# Nanobody mutations against an Ichthyocystis chaperone

A tyrosine, with its broad ring and hydrogen-bonding hydroxyl, sits on one helix of the target, a putative type III secretion system chaperone from Ichthyocystis. The target sequence may represent a single domain of that protein, and the binder is a 113-residue nanobody. All structures and binding effects described here are computed, and none is measured.

Target sequence: MDDVVVQWFEEEKRQLDELSASVELTDDAVEVLYSIALNFWENKQFQKAADTYALVFMARPHNPKYLDAMARCRYDMGDYEKAVVLYSYAGTSGGDPATFLLRAAQCYLMMGHVDRAYSMIKYVVEGAKVDPSFVPKDVLPQAIAILKLLDVEREKLLSAKNKSSSAGIKKDRKK

Starting nanobody: DVQLVESGGGLVQPGGSLRLSCAASESLSDFPFMAWYRQGPGEQRELVAVINIFGFTEYADSVKGRFTISRDNAKNMVYLLMSNLRPEDTAVYYCNRDRFGPWGQGTQVTVSS

Here is the predicted structure of the unmutated complex.
Amino acid sequence: MDDVVVQWFEEEKRQLDELSASVELTDDAVEVLYSIALNFWENKQFQKAADTYALVFMARPHNPKYLDAMARCRYDMGDYEKAVVLYSYAGTSGGDPATFLLRAAQCYLMMGHVDRAYSMIKYVVEGAKVDPSFVPKDVLPQAIAILKLLDVEREKLLSAKNKSSSAGIKKDRKK
Amino acid sequence: DVQLVESGGGLVQPGGSLRLSCAASESLSDFPFMAWYRQGPGEQRELVAVINIFGFTEYADSVKGRFTISRDNAKNMVYLLMSNLRPEDTAVYYCNRDRFGPWGQGTQVTVSS
Repeated sequence: MDDVVVQWFEEEKRQLDELSASVELTDDAVEVLYSIALNFWENKQFQKAADTYALVFMARPHNPKYLDAMARCRYDMGDYEKAVVLYSYAGTSGGDPATFLLRAAQCYLMMGHVDRAYSMIKYVVEGAKVDPSFVPKDVLPQAIAILKLLDVEREKLLSAKNKSSSAGIKKDRKK
Repeated sequence: DVQLVESGGGLVQPGGSLRLSCAASESLSDFPFMAWYRQGPGEQRELVAVINIFGFTEYADSVKGRFTISRDNAKNMVYLLMSNLRPEDTAVYYCNRDRFGPWGQGTQVTVSS
């Protein structure tokens, strides 16, 4: 599942690398495309927004503002797998890592991947303890609230997993 | 909680190669980011390379095309393959879970002409 979405993203980037020498849009032209995509998104025409954002991505594949908008569009379409990849890439492309980790964690919660969401949120909260400037002031309270909720759910999951996993761990160790 | 131990540094001639290793005390599969940083004499620590859980990487401009970050979740290892080394790459290299301290001792890389 994650591999298929990463392959989709890598194929999009690869197509850009092959076309980049032939596509020279100005920053203003790209902002016009972005505005068109945003208008489709605001009117809930999510597939048209996504198609237009793909053009914006091909023109500016490393811009975290555009990656954020694409990810939000995919999120609103219910395509949480693609949204999480886009948010994660935004965080490694000059975007704010704590903000995009929080948004990626929310995608994983929507997909039922509580353990991964927990790891991401915990990373944000623990990071703020070490370096308060790591996490924007408006992000930290949300991360703390979600982490507290996830601590309860994670303890439930660990209790259930320990009951099942005691037998499974013994089997897996032999392999 | 997680302990990260850097190794693999050494003395190398310009144009040479080294592979740095970062051994983790816990599974890497749940880490959102792993990164290499470096600090040269009298300089601030700078980000060199980052890798996320999807394997997406980003590099400082000064090392793009020469350095490769990778991870091996089965061995709980993160690597930095450094090629075509230059004297300005001389630094103590640190592995970390993004930008957080505390910092370990690091591993010294010295590129001497």

Residues are numbered sequentially along each chain, without an antibody numbering scheme. Every mutation is in the nanobody, whose binding loops are CDR1, CDR2 and CDR3. The starting design has no reliably predicted position on the target.

## 1. Gly101Arg

Gly101 in CDR3, which has no defined contacts, receives a long, positively charged side chain. The variant ranks about level with the starting design and is not kept. Its placement on the target remains uncertain.

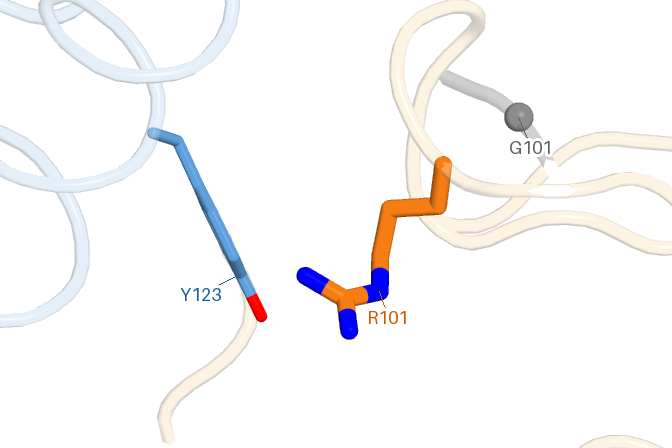
Gly101Arg near target Tyr123, with the old binder laid onto the new pose; in close-ups the old side chain is gray, the new one orange and target residues blue. These views use one predicted model apiece and draw its polar contacts as dashes; only those that persist from model to model count as bonds in the text.

## 2. Phe56Tyr and Arg99Glu

Phe56 in CDR2 gains a hydroxyl, and the charge of Arg99 in CDR3 is reversed. Neither original residue has a known partner. The pair ranks lower and is dropped, with no dependable pose to show why.

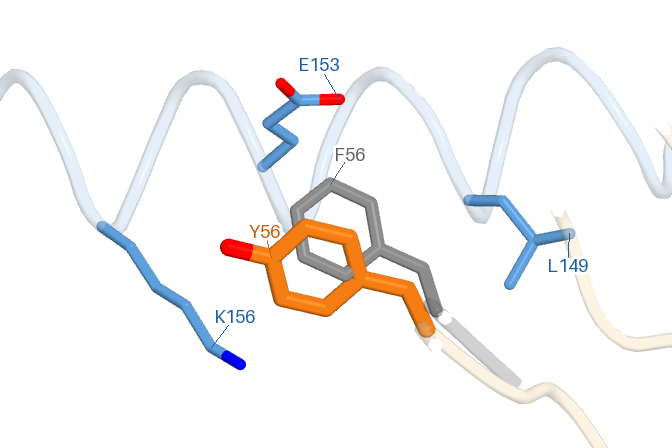
Phe56Tyr with target Leu149, Glu153 and Lys156, the old binder laid onto the new pose.

## 3. Asp30Pro

Proline replaces Asp30 in CDR1, whose contacts are likewise unknown, removing a charge and restricting the backbone. The mutation is expected to hurt, so aspartate stays. The model still cannot place the nanobody, and the cause is unresolved.

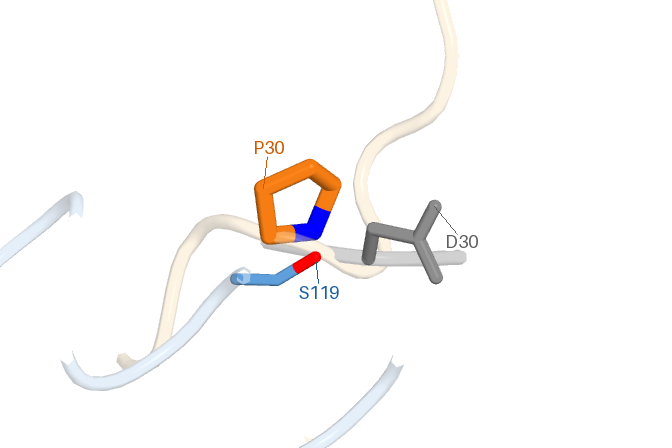
Asp30Pro beside target Ser119.

## 4. Asn52Gln and Phe56Val

In CDR2, still without assigned contacts, the amide side chain of Asn52 is lengthened and the ring of Phe56 gives way to a small branched group. Predicted binding is weaker, and both mutations are discarded. No trustworthy pose emerges to separate their effects.

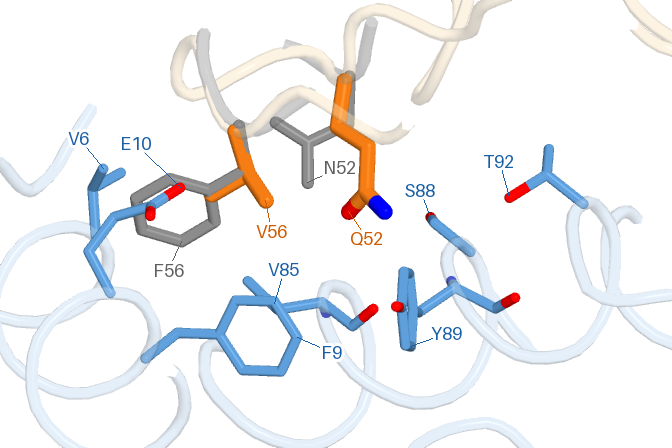
Asn52Gln and Phe56Val with target Val85, Ser88, Tyr89 and Thr92, the old binder laid onto the new pose.

## 5. Pro32Val and Asn52Asp

Valine frees the CDR1 backbone at Pro32, while aspartate replaces the neutral amide of Asn52 in CDR2 with an acid. Neither position has established contacts. This variant ranks below the starting design and is set aside, its binding geometry also undetermined.

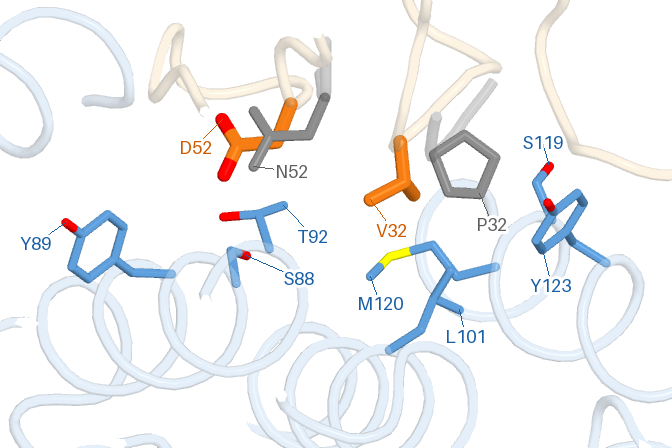
Pro32Val and Asn52Asp among target Ser88, Thr92, Leu101, Met120 and Tyr123.

## 6. Arg97Phe and Gly101Tyr

Aromatic rings enter CDR3 at Arg97 and Gly101, neither of which has an identified partner. The ranking hardly moves, and the starting design remains the best design so far. The extra aromatic surface does not settle the nanobody on a site.

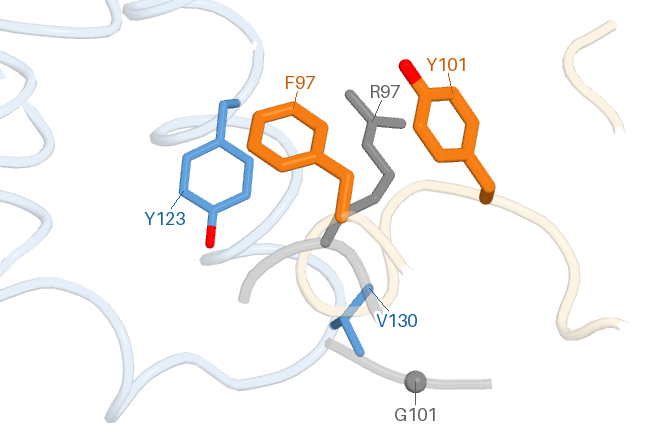
Arg97Phe and Gly101Tyr near target Tyr123 and Val130.

## 7. Glu58Met and Gly101Arg

Glu58 in CDR2 becomes an uncharged methionine, together with arginine at Gly101 in CDR3; both positions lack defined contacts. The combination is expected to hurt and is not retained. Its pose is unreliable, but because Gly101Arg alone is roughly neutral, Glu58Met is the likelier cause.

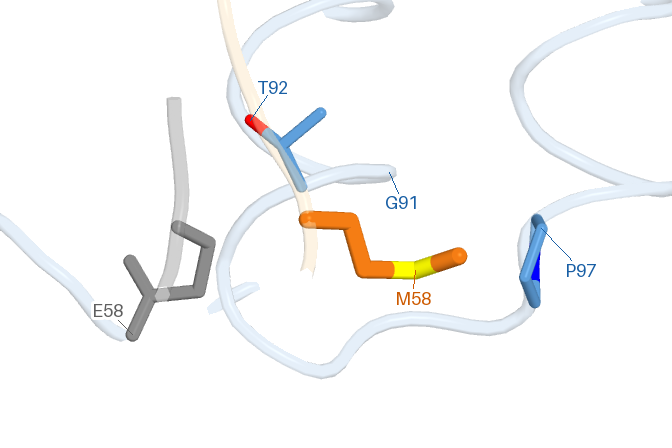
Glu58Met beside target Gly91, Thr92 and Pro97.

## 8. Ile53Leu and Phe100Tyr

Two conservative mutations shift the branch point of Ile53 in CDR2 and add a hydroxyl to Phe100 in CDR3, again without known contacts. Predicted binding is essentially unchanged. The pose stays uncertain, and neither mutation is carried forward.

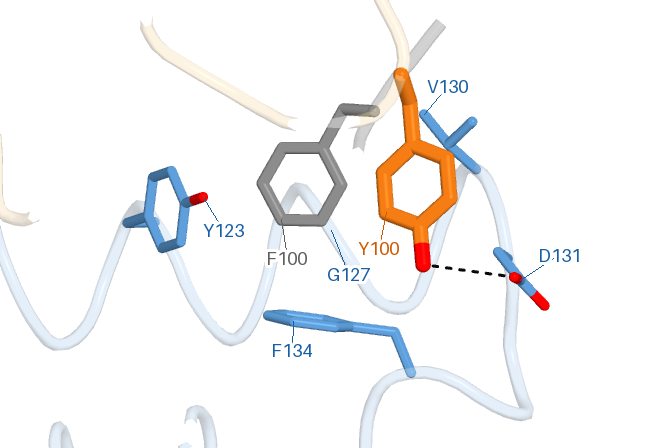
Phe100Tyr with target Tyr123, Gly127, Val130, Asp131 and Phe134.

## 9. Phe33Leu and Phe54Leu

Phe33 in CDR1 and Phe54 in CDR2, neither with a defined partner, both become leucine, which is hydrophobic but smaller. The variant ranks far higher and becomes the best design so far.

The nanobody now has a confident pose. Its Leu33 rests against target Tyr123, and its Leu54 lies against target Asp2, Val6, Val85 and Ser88. Smaller side chains may let the loops fit against the helices where the rings could not, although this trial cannot divide the credit between the mutations.

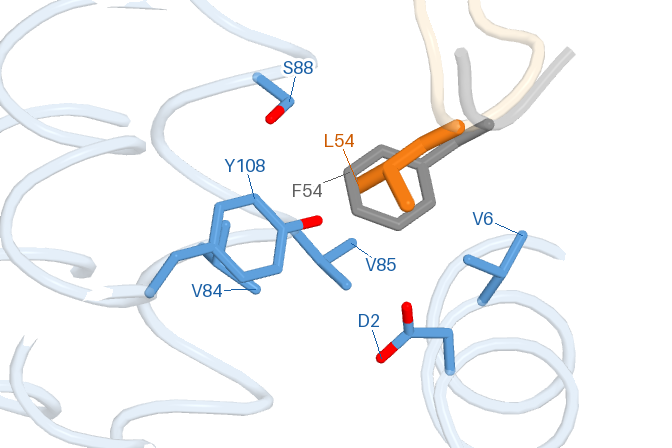
Phe54Leu with target Asp2, Val6, Val84, Val85, Ser88 and Tyr108.

## 10. Asp98Pro and Arg99Pro

Adjacent charged residues in CDR3 become prolines. Asp98 touches target Tyr123 and forms a hydrogen bond with it, while Arg99 leans on target Phe134. The modelled interface improves, and both prolines join the best design so far.

Pro98 hydrogen-bonds to target Tyr123 through its backbone, so an acidic side chain is not needed for that link. Pro99 meets target Gly127, Asp131 and Phe134. Elsewhere, nanobody Pro32 reaches target Leu101, nanobody Leu33 reaches target Phe134, and nanobody Glu58 bonds to the backbone of target Gly94. Nanobody Ile53 loses contact with target Arg116. Together, the prolines probably stiffen CDR3 in a shape that suits this partly nonpolar surface.

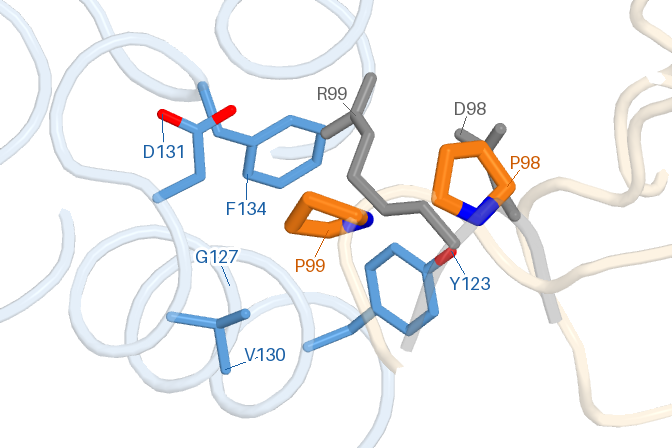
Asp98Pro and Arg99Pro with target Tyr123, Gly127, Val130, Asp131 and Phe134.

## 11. Asn52Ala

Alanine removes the amide of Asn52 in CDR2, which hydrogen-bonds to the backbone of target Ser88. Predicted binding is far weaker, and asparagine is retained.

The variant no longer has a reliable pose at all. A methyl group cannot supply the hydrogen bond, which suggests that this bond helps position the whole loop. Glutamine and aspartate also appear in lower-ranking variants, consistent with a need for both the length and the donor group of asparagine. However, each comes with a second mutation in a design of uncertain pose.

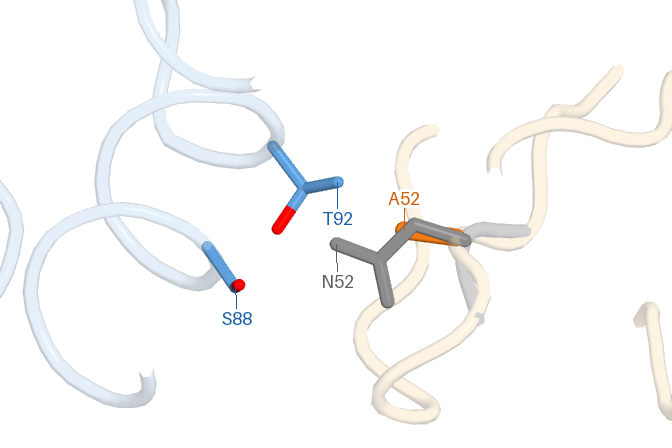
Asn52Ala near target Ser88 and Thr92, the variant laid onto the earlier design's pose.

## 12. Phe56Leu

Leucine replaces Phe56 in CDR2, whose ring covers target Phe9, Val85, Ser88, Tyr89 and Thr92. The modelled interaction gets much weaker, so the mutation is rejected.

Leu56 still touches target Phe9, Val85 and Tyr89 and adds Glu10, but leaves Ser88 and Thr92. The hydrogen bonds from nanobody Asn52 and Glu58 to the target backbone also disappear. The flat ring probably spans this stretch of helix and holds its polar neighbors in place, which hydrophobic character alone does not achieve.

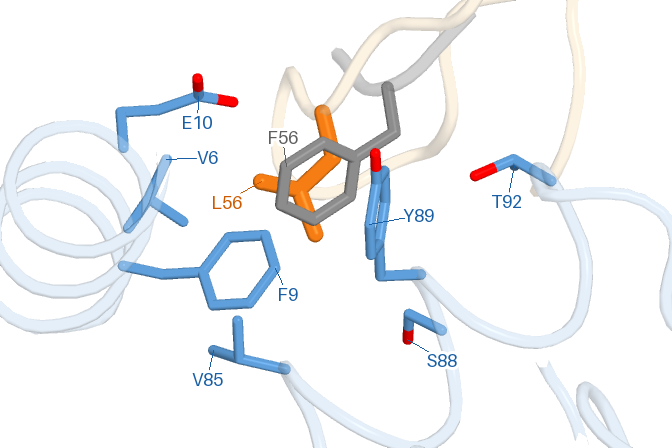
Phe56Leu among target Phe9, Glu10, Val85, Ser88, Tyr89 and Thr92.

## 13. Asp30Leu and Leu54Phe

Asp30 in CDR1, which makes no consistent target contact, becomes leucine. Leu54 in CDR2, lying against target Asp2, Val6, Val85 and Ser88, returns to phenylalanine. The pair ranks lower than the best design so far and is dropped.

Leu30 only grazes target Ser119. Phe54 keeps target Asp2, Val6 and Ser88 but trades Val85 for Val84 and Tyr108, while nanobody Asn52 gains contact with target Thr92. The ring may fit less comfortably, or Leu30 may add hydrophobic surface with little to bury it; the trial does not distinguish these. A pose survives with Phe54, so this design does not need leucine there to locate the site.

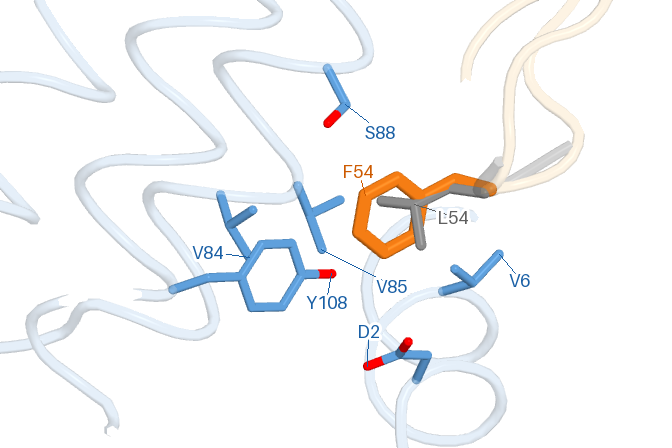
Leu54Phe with target Asp2, Val6, Val84, Val85, Ser88 and Tyr108.

## 14. Gly101Arg

The mutation from trial 1 is applied to the design carrying Leu33, Leu54, Pro98 and Pro99, in which Gly101 of CDR3 has no persistent target contact. Here the modelled interaction gets stronger, and Arg101 enters the best design so far.

The arginine merely brushes target Val130, which hardly explains the gain. However, nanobody Arg97 now lies against target Tyr123, and nanobody Ile53 regains target Arg116. Replacing a flexible glycine may steady CDR3, an indirect benefit that could depend on the loop already having a place on the target.

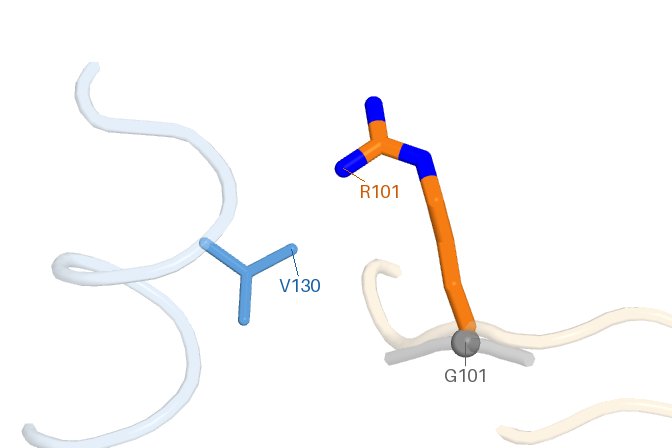
Gly101Arg beside target Val130.

## 15. Phe100Leu

Phe100 in CDR3, which lies along target Tyr123, Glu126, Gly127 and Val130, is reduced to leucine. The modelled interface deteriorates, and phenylalanine stays.

Leu100 retains target Tyr123 and Val130 but loses Glu126 and Gly127. Nanobody Leu33 also loses its backbone hydrogen bond to target Tyr123 and its contact with Phe134, and nanobody Arg97 slips off target Tyr123. Glycine leaves an open patch on a helix, which a flat ring probably covers better than a branched chain. The near-neutral variant with Tyr100 in trial 8 fits this reading, though it is weak evidence without a pose.

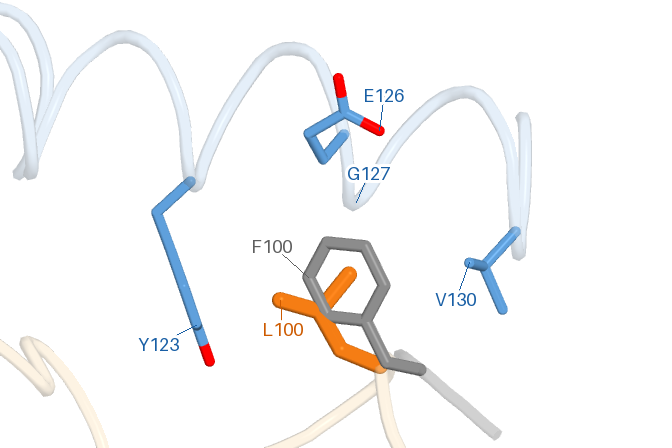
Phe100Leu with target Tyr123, Glu126, Gly127 and Val130.

## 16. Phe56Ile and Glu58Gly

In CDR2, isoleucine replaces Phe56, now resting on target Val85, Ser88, Tyr89 and Thr92. Glycine replaces Glu58, which touches target Thr92 and hydrogen-bonds to the backbone of Gly94. Predicted binding is weaker, and neither mutation is kept.

Ile56 loses target Ser88, while Gly58 makes only marginal contact with target Thr92 and lacks the bond to Gly94. That threonine gains contact with nanobody Val50 and a hydrogen bond from the backbone of nanobody Thr57. However, nanobody Asn52 loses its bond to target Ser88, and nanobody Leu33 loses its bond to target Tyr123 and its contact with Phe134. The loop appears to resettle at the expense of existing interactions, and either mutation could be responsible.

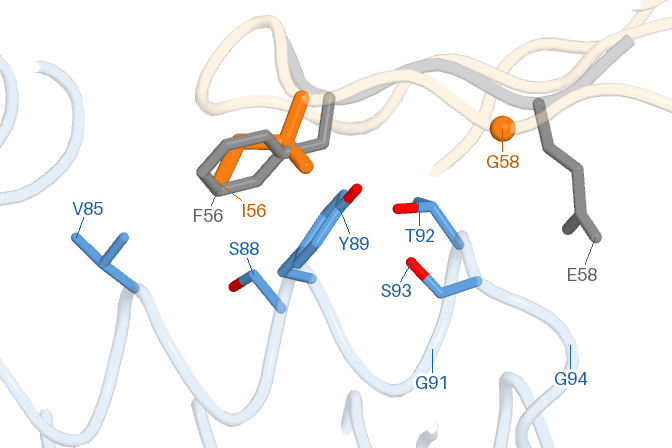
Phe56Ile and Glu58Gly with target Val85, Ser88, Tyr89, Thr92 and Gly94.

## The final design and the target's preferences

The best design overall comes from trial 14 and carries Phe33Leu, Phe54Leu, Asp98Pro, Arg99Pro and Gly101Arg. It ranks far higher than the starting nanobody, and its interface is predicted with confidence.

Final nanobody: DVQLVESGGGLVQPGGSLRLSCAASESLSDFPLMAWYRQGPGEQRELVAVINILGFTEYADSVKGRFTISRDNAKNMVYLLMSNLRPEDTAVYYCNRPPFRPWGQGTQVTVSS

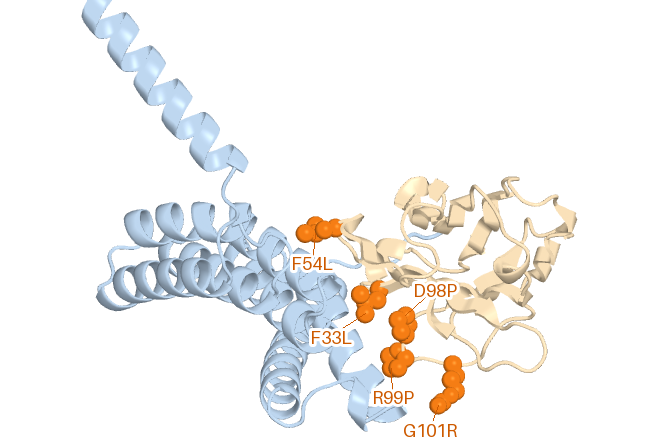
The whole final complex, with the target pale blue, the binder pale orange and the side chains that differ from the start shown as orange spheres.

The predictions favor a binder that covers two mainly helical patches. The first centers on target Tyr123, which is surrounded by nanobody Pro32, Leu33, Arg97 and Phe100 and hydrogen-bonded by the backbones of Leu33 and Pro98. This patch favors compact nonpolar residues at nanobody positions 32 and 33, both reaching target Leu101, and a ring at position 100 over target Gly127. Prolines at 98 and 99 are favored as a pair, and arginine outranks glycine at 101 once the pose is established.

The second patch runs from target Val85 to Gly94. Here the predictions favor leucine at nanobody position 54 and phenylalanine at 56 against the helix, with Ile53 reaching target Arg116 nearby. Asn52 and Glu58 supply hydrogen bonds to the target backbone at Ser88 and Gly94, and the evidence is more direct for Asn52.

The clearest predicted penalties come from removing the amide at nanobody position 52 or the ring at 56, followed by loss of the ring at 100. Keeping phenylalanine at both 33 and 54 is also disfavored, as, more tentatively, is removing the acid at 30 or 58.